Target, an HTH arsR-type domain-containing protein from bacteria: MQARATGPTIDDVFHALGDPTRRAIVERLSQRPESMSDLAAPFDMSLAAVGQHVQVLERSGLVRTEKIGRTRTCEINPLGMALARQWLEARRRLWETRFDRLADFLGENEDGAD

Starting nanobody: QVQLQESGGGLVQAGGSLRLSCAASGTISIDDVMGWYRQAPGKEREFVATILSDGEKIYADSVKGRFTISRDNAKNTVYLQMNSLKPEDTAVYYCAVIRVGYSISLGRPSYWGQGTQVTVSS

Backbone model:
Amino acid sequence: MQARATGPTIDDVFHALGDPTRRAIVERLSQRPESMSDLAAPFDMSLAAVGQHVQVLERSGLVRTEKIGRTRTCEINPLGMALARQWLEARRRLWETRFDRLADFLGENEDGAD
Amino acid sequence: QVQLQESGGGLVQAGGSLRLSCAASGTISIDDVMGWYRQAPGKEREFVATILSDGEKIYADSVKGRFTISRDNAKNTVYLQMNSLKPEDTAVYYCAVIRVGYSISLGRPSYWGQGTQVTVSS
């Protein structure tokens, strides 16, 4: 097993979400936490195969699991989801900054833009 | 290169409150956000709270409803208001810059402060 000393990356997030089954799992968990067995029920897959998908999602930081009594519960990891959204938002902010610099280049400052 | 300066730690009775501050000096990347982690004796460092650029606040389950993170963007400073403190909140609290980038660890802090001790006595 190759341990990740620094934790998940944004590349891990996009890899995890590139699979339709994993996207469906995330959609279900966005509504409520579910046990591993309840997650497996609607998929045309073995429990072990669904478990492997959950493991990929957990390593990406999008999902976390916790053993509560005799049950392993899966849920969205709010920190992982928020950081992925922040990455996307930062790209948008960079794009807006490019637009602002172009506007300054093409003309003088506008009222209310200062 | 970023330097982080925490303040506000100390000794407090259970049920009490403390407010931590962390000022960042140097360059903060557009991809970075500031947050708080803590490390209790004999335990691994754990996430406590962060605030994203749009103001969204994320908390560890153990502190929700008791801790509040806030930020002053003009000063590159984050605050952690800690209410209803419990003995299990005793830890060294670290300010951190959490780097959010394509080829860099998501949720792994890039920079750490030196830490400030918080001790909650019963």

The site comprised the target's N-terminal segment (Thr6 to Ile10) and a helical stretch (Pro78 to Thr97) mixing hydrophobic residues with arginines. Numbering is sequential along each chain, not by an antibody scheme. All complexes were modeled, so structures and binding outcomes alike are predictions, not measurements.

Step 1 combined Ile30Ala in CDR1 with Tyr102His in CDR3. Ile30 had contacted target Arg93 and Leu94, and Tyr102 target Ile10 and Trp87. Predicted binding was essentially unchanged, and the starting design remained the current lead. Both positions largely lost contact, perhaps offset by new bonds from binder Asp31 to target Gln86 and Arg93.

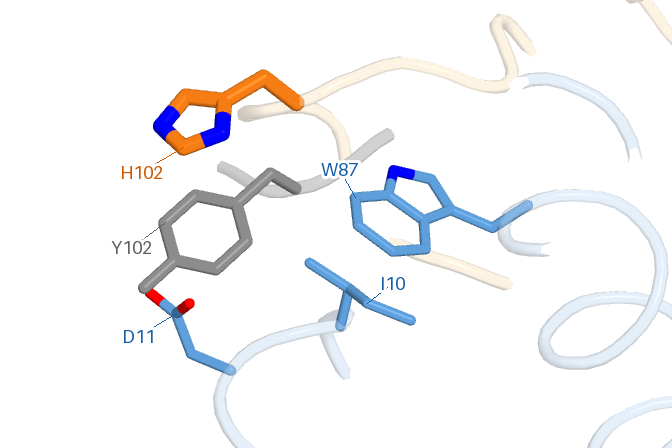
Tyr102His near target Ile10 and Trp87, with the old side chain gray, the new one orange and target residues blue. Throughout, dashed lines are the polar contacts of just the one model drawn; some don't hold up in repeat predictions, and the text doesn't count them.

Step 2, Ile104Leu, replaced a CDR3 residue that had grazed target Pro8, Thr9 and Ile10. It was predicted to boost binding and was kept. Leu104 formed a backbone hydrogen bond with target Ile10, suggesting that removing the β-branch helped the loop lie alongside this segment.

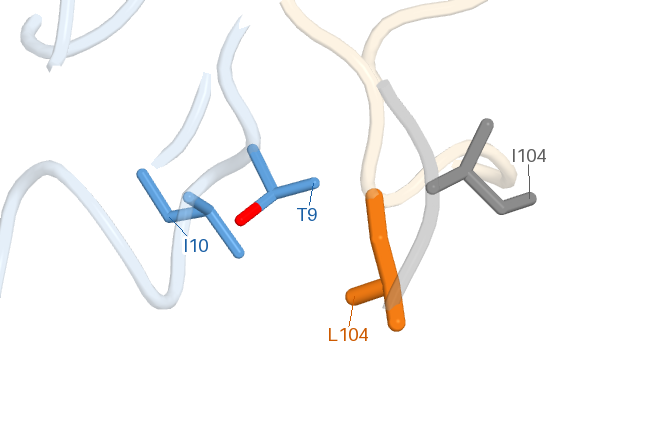
Ile104Leu beside target Thr9 and Ile10.

Step 3 paired Gly101Tyr with Leu106Ile in CDR3. Gly101 had skimmed target Arg91, while Leu106 had shared a backbone hydrogen bond with target Pro8 and rested against Thr9, Ile10 and Leu83. The pair was predicted to diminish binding. Ile106 preserved those contacts and Tyr101 added little, leaving the decline unexplained.

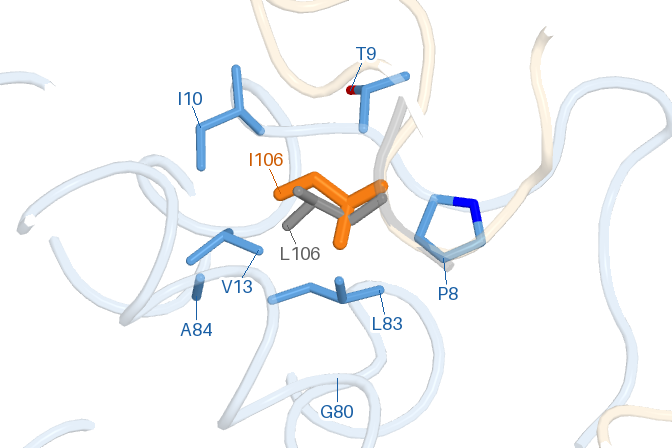
Leu106Ile among target Pro8, Ile10 and Leu83.

Step 4 introduced Leu106Asp at that same patch and Ile30Thr at a position by then only loosely touching target Gln86 and Arg93. Predicted binding fell sharply. No reliable pose emerged; burying a carboxylate among hydrophobic residues was a plausible cause, though it was not tested alone.

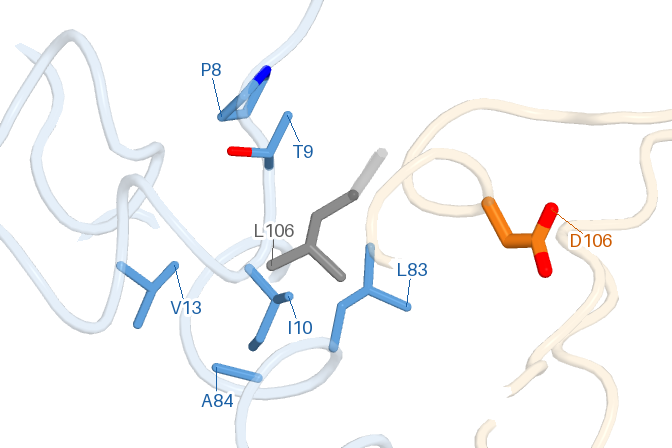
Leu106Asp laid onto the earlier pose, near target Ile10, Val13 and Leu83.

In step 5, Gly101Thr alone replaced the glycine near target Arg91. This was predicted to diminish binding. Thr101 only brushed target Ile10 and Trp87, and binder Val100 lost target Gln86. The loop may have depended on glycine's flexibility in this background.

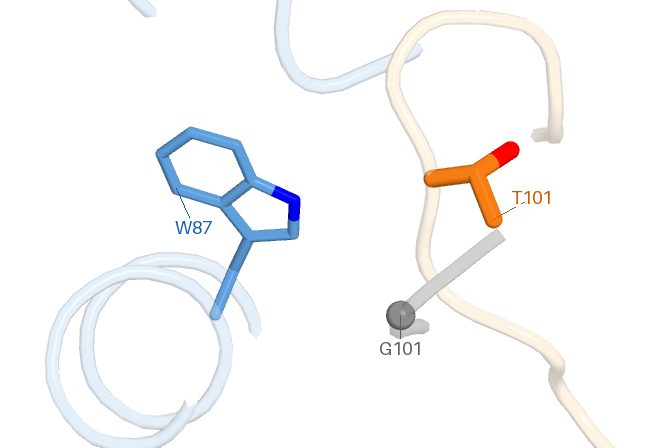
Gly101Thr near target Trp87, with the old binder laid onto the new pose.

Step 6 combined Ile30Ala, Thr50Glu and Leu106Trp. Ile30 had made marginal contact, as had CDR2 Thr50 with target Leu79, whereas Leu106 had sat against target Ile10 and Leu83. A large loss of binding was predicted. The complex could not be placed reliably, and although a charge near target Leu79 may have been costly, no replacement could be singled out.

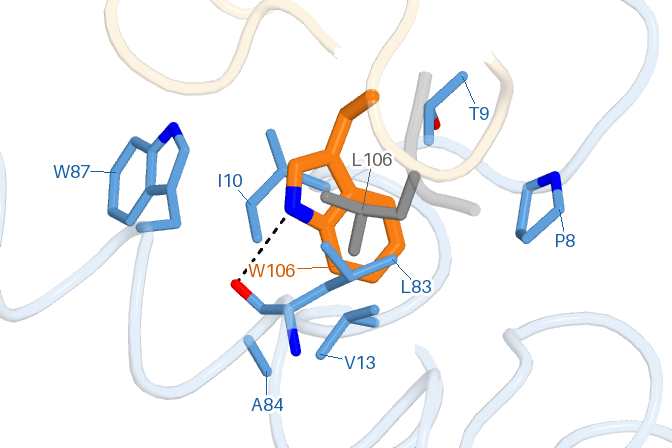
Leu106Trp with target Ile10, Leu83 and Trp87.

Step 7 joined Ile58Leu in CDR2 to Gly101Thr. Ile58 had covered target Pro78, Leu79 and Ala82, while Gly101 had touched little. The combination was predicted to diminish binding greatly. Leu58 lost target Pro78, which may explain why the decline exceeded that of Gly101Thr alone.

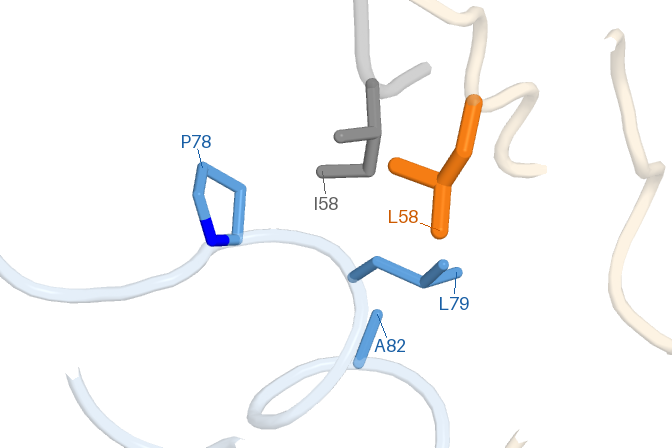
Ile58Leu facing target Pro78, Leu79 and Ala82.

Step 8 placed Leu106Trp at the target's Ile10 and Leu83 patch, with Arg108Thr replacing a CDR3 residue hydrogen-bonded to the backbone of target Ala5. Predicted binding declined. Trp106 reached further, to target Val13, Ala84 and Trp87, but Thr108 lacked the hydrogen bond. The wider contact apparently did not offset that loss or possible crowding.

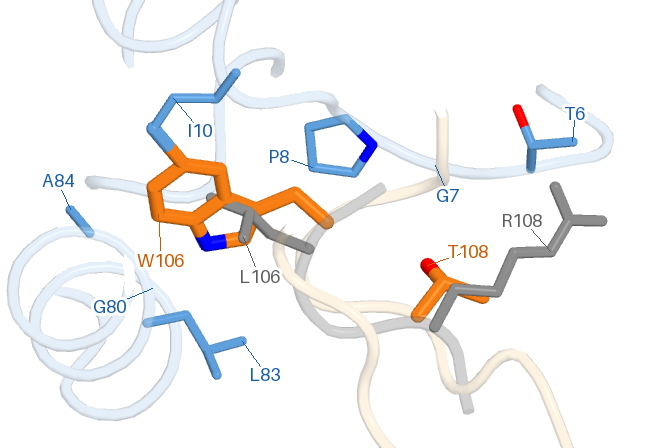
Leu106Trp and Arg108Thr near target Thr6, Pro8, Ile10 and Leu83.

Step 9 tested Ile58Trp alone, where isoleucine had met target Pro78, Leu79 and Ala82. It was predicted to diminish binding severely. No dependable pose was found, suggesting that this lead could not accommodate the indole ring.

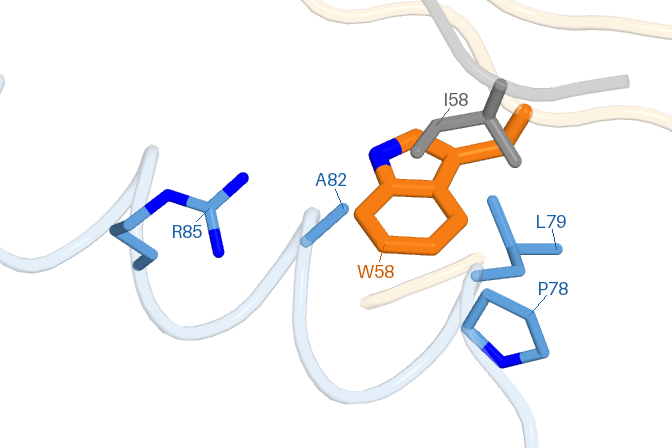
Ile58Trp with target Pro78, Leu79, Ala82 and Arg85.

Step 10 brought Ser53Asp in CDR2 and Val100Leu in CDR3. Ser53 had hydrogen-bonded to target Gln86, and Val100 had leaned on target Gln86 and Trp87. The pair was predicted to boost binding and entered the current lead. Asp53 gained a salt bridge to target Arg85 while retaining a backbone bond to Gln86, and the longer Leu100 also reached target Leu83. Both charge pairing and hydrophobic filling could have contributed.

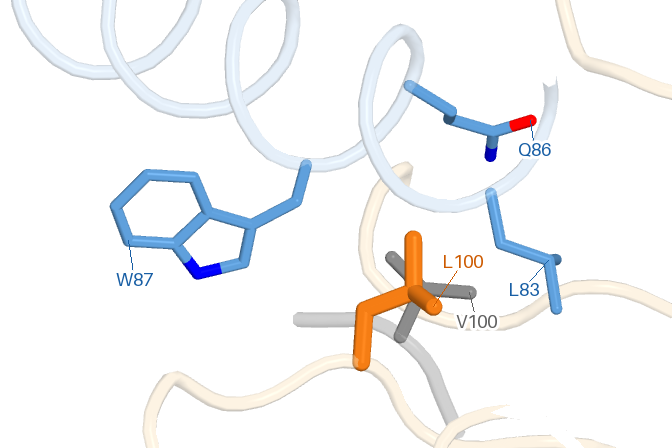
Val100Leu against target Leu83, Gln86 and Trp87.

Step 11 comprised Asp54Ser, Ile58Leu and Ile98Val. Asp54 had formed a salt bridge with target Arg85, Ile58 had covered the target's Pro78 patch, and Ile98 had grazed target Leu83. Predicted binding dropped steeply. The pose shifted, the bridge disappeared and Leu58 kept only target Ala82, pointing to a loosened CDR2.

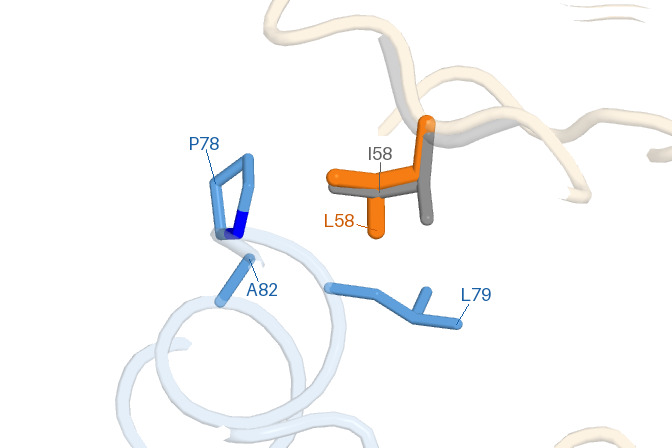
Ile58Leu near target Pro78, Leu79 and Ala82, with the old binder laid onto the new pose.

Step 12 made Asp53His and Ser105His, replacing residues bonded to target Arg85 and the Thr6 backbone, respectively. These were predicted to diminish binding markedly. His105 lay against target Thr6 and Thr9 without the hydrogen bond, and His53 lost the salt bridge. A new bridge from binder Glu56 to target Arg85 seemingly could not compensate.

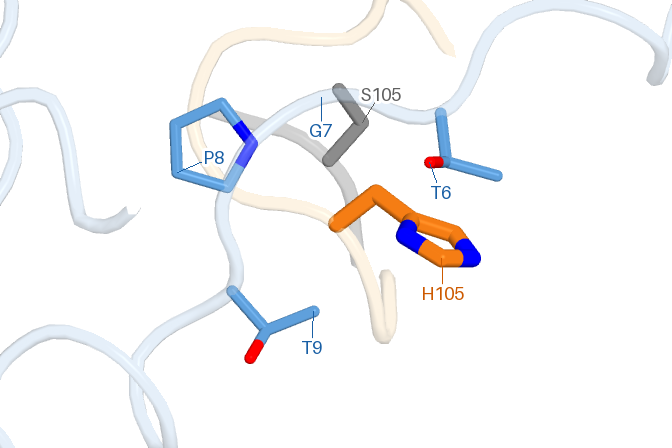
Ser105His alongside target Thr6 to Thr9.

Step 13 combined Ile30Phe, Ile58Trp and Gly101Thr. Ile30 had contacted target Gln86, Ala90 and Arg93, Ile58 had covered the target's Pro78 patch, and Gly101 had skimmed target Ile10 and Trp87. The set was predicted to boost binding and was carried forward. Phe30 extended to target Leu94, Trp58 lay on target Pro78 and Leu79, and binder Leu104 gained a backbone bond with target Pro8. Since Ile58Trp and Gly101Thr had each fared poorly alone, Phe30 or the step 10 replacements may have changed how they fitted.

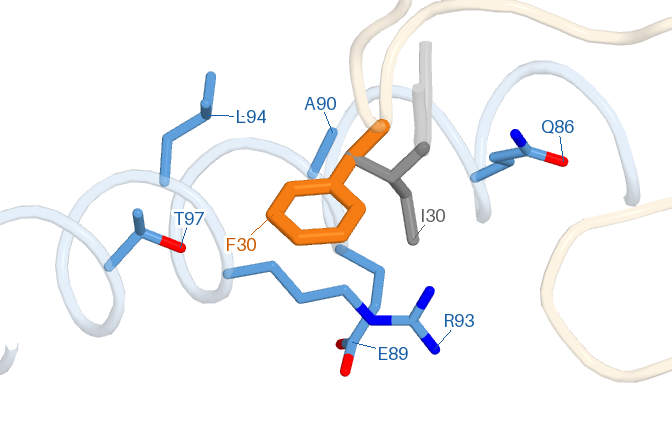
Ile30Phe against target Ala90, Arg93 and Leu94.

Step 14, Phe30Tyr, added a hydroxyl to the ring resting on target Ala90, Arg93 and Leu94. Predicted binding held steady, and Phe30 stayed. Tyr30 kept these contacts and hydrogen-bonded to target Thr97, a gain perhaps canceled by the cost of shedding water.

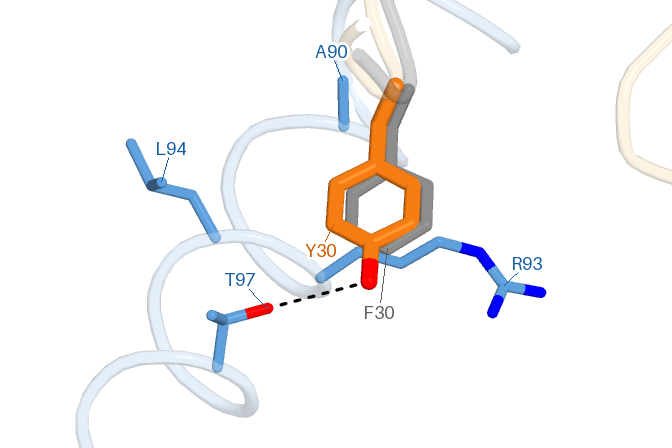
Phe30Tyr near target Arg93, Leu94 and Thr97.

In step 15, Thr101Pro replaced a residue in glancing contact with target Trp87. It was predicted to diminish binding drastically. No reliable pose remained, possibly because proline restricted the backbone and distorted CDR3.

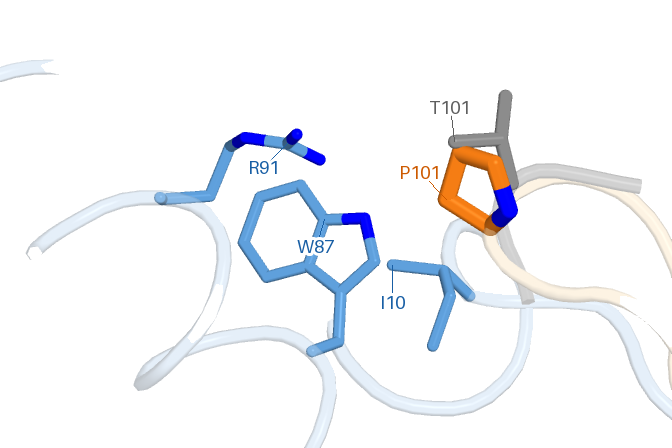
Thr101Pro with target Ile10, Trp87 and Arg91.

Step 16, Tyr102Leu, altered a residue that by then only brushed target Thr9. No appreciable change in binding was predicted, so the current lead stood. Leu102 was equally peripheral, suggesting that the ring contributed little.

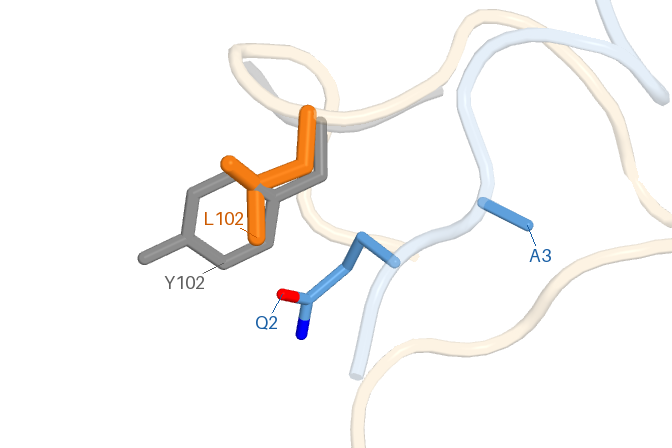
Tyr102Leu with target Gln2 and Ala3.

Step 17 paired Ile98Val with Arg108Asn. Ile98 had lacked any persistent contact, and Arg108 had rested on target Thr6. The replacements were predicted to boost binding, and both were kept. Val98 stayed out of contact, while Asn108 added a hydrogen bond to the backbone of target Thr6. That bond was a plausible cause, although Val98 could have acted indirectly.

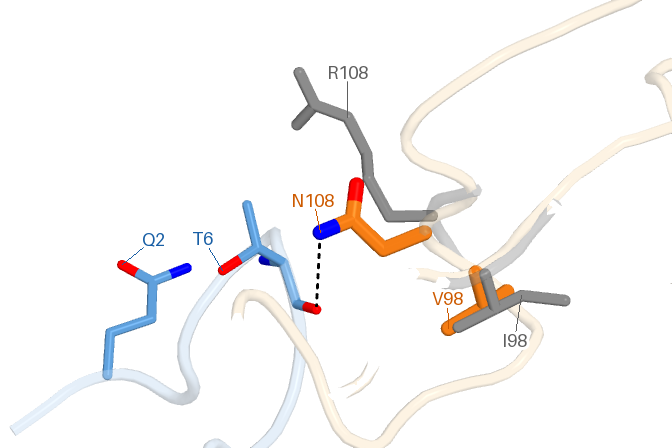
Arg108Asn and Ile98Val with target Gln2 and Thr6.

Step 18 introduced Asp31Asn and Asp53Ile, where the aspartates had formed salt bridges with target Arg91 and Arg85, respectively. This was predicted to diminish binding substantially. Both bridges vanished and the pose moved, although Ile53 still held target Gln86. The charges had probably helped to position the nanobody.

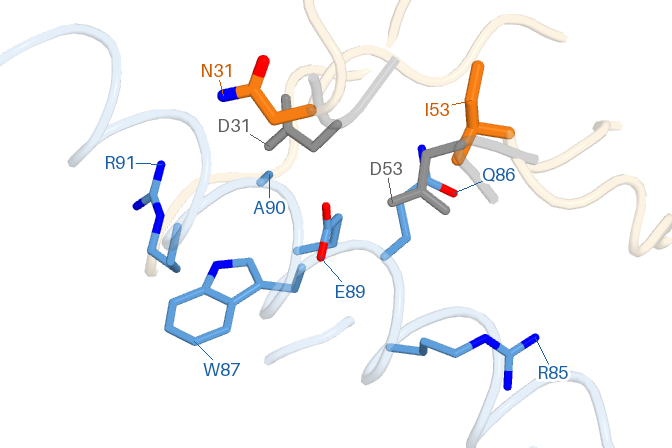
Asp53Ile and Asp31Asn near target Arg85, Gln86 and Arg91.

The best design came from step 17 and carried Ile30Phe, Ser53Asp, Ile58Trp, Ile98Val, Val100Leu, Gly101Thr, Ile104Leu and Arg108Asn. It had a confidently modeled interface and was predicted to bind far better than the starting nanobody.

Final sequence: QVQLQESGGGLVQAGGSLRLSCAASGTISFDDVMGWYRQAPGKEREFVATILDDGEKWYADSVKGRFTISRDNAKNTVYLQMNSLKPEDTAVYYCAVVRLTYSLSLGNPSYWGQGTQVTVSS

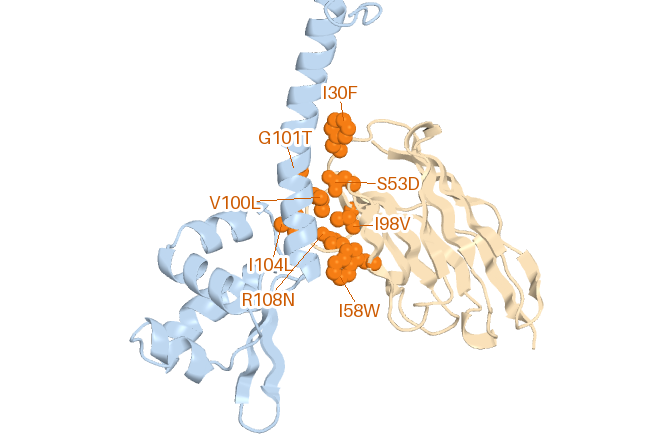
The final complex, with the target pale blue, the binder pale orange and side chains differing from the start as orange spheres.

Overall, the predictions favored acidic binder residues at 31, 53 and 54, facing target Arg91 and Arg85, together with hydrophobic coverage of the helix. That coverage came from an aromatic residue at 30 against target Ala90 and Leu94, leucine at 100 against target Leu83 and Trp87, and isoleucine or, depending on background, tryptophan at 58 against target Pro78 and Leu79. In CDR3, they favored Leu104 linking the target's N-terminal segment to its helix, Leu106 on target Leu79 and Leu83, and small polar residues at 103 and 108 bonding to the backbone of target Thr6. They disfavored proline at 101 and every combination that removed an interface aspartate, replaced Leu106 or put leucine at 58.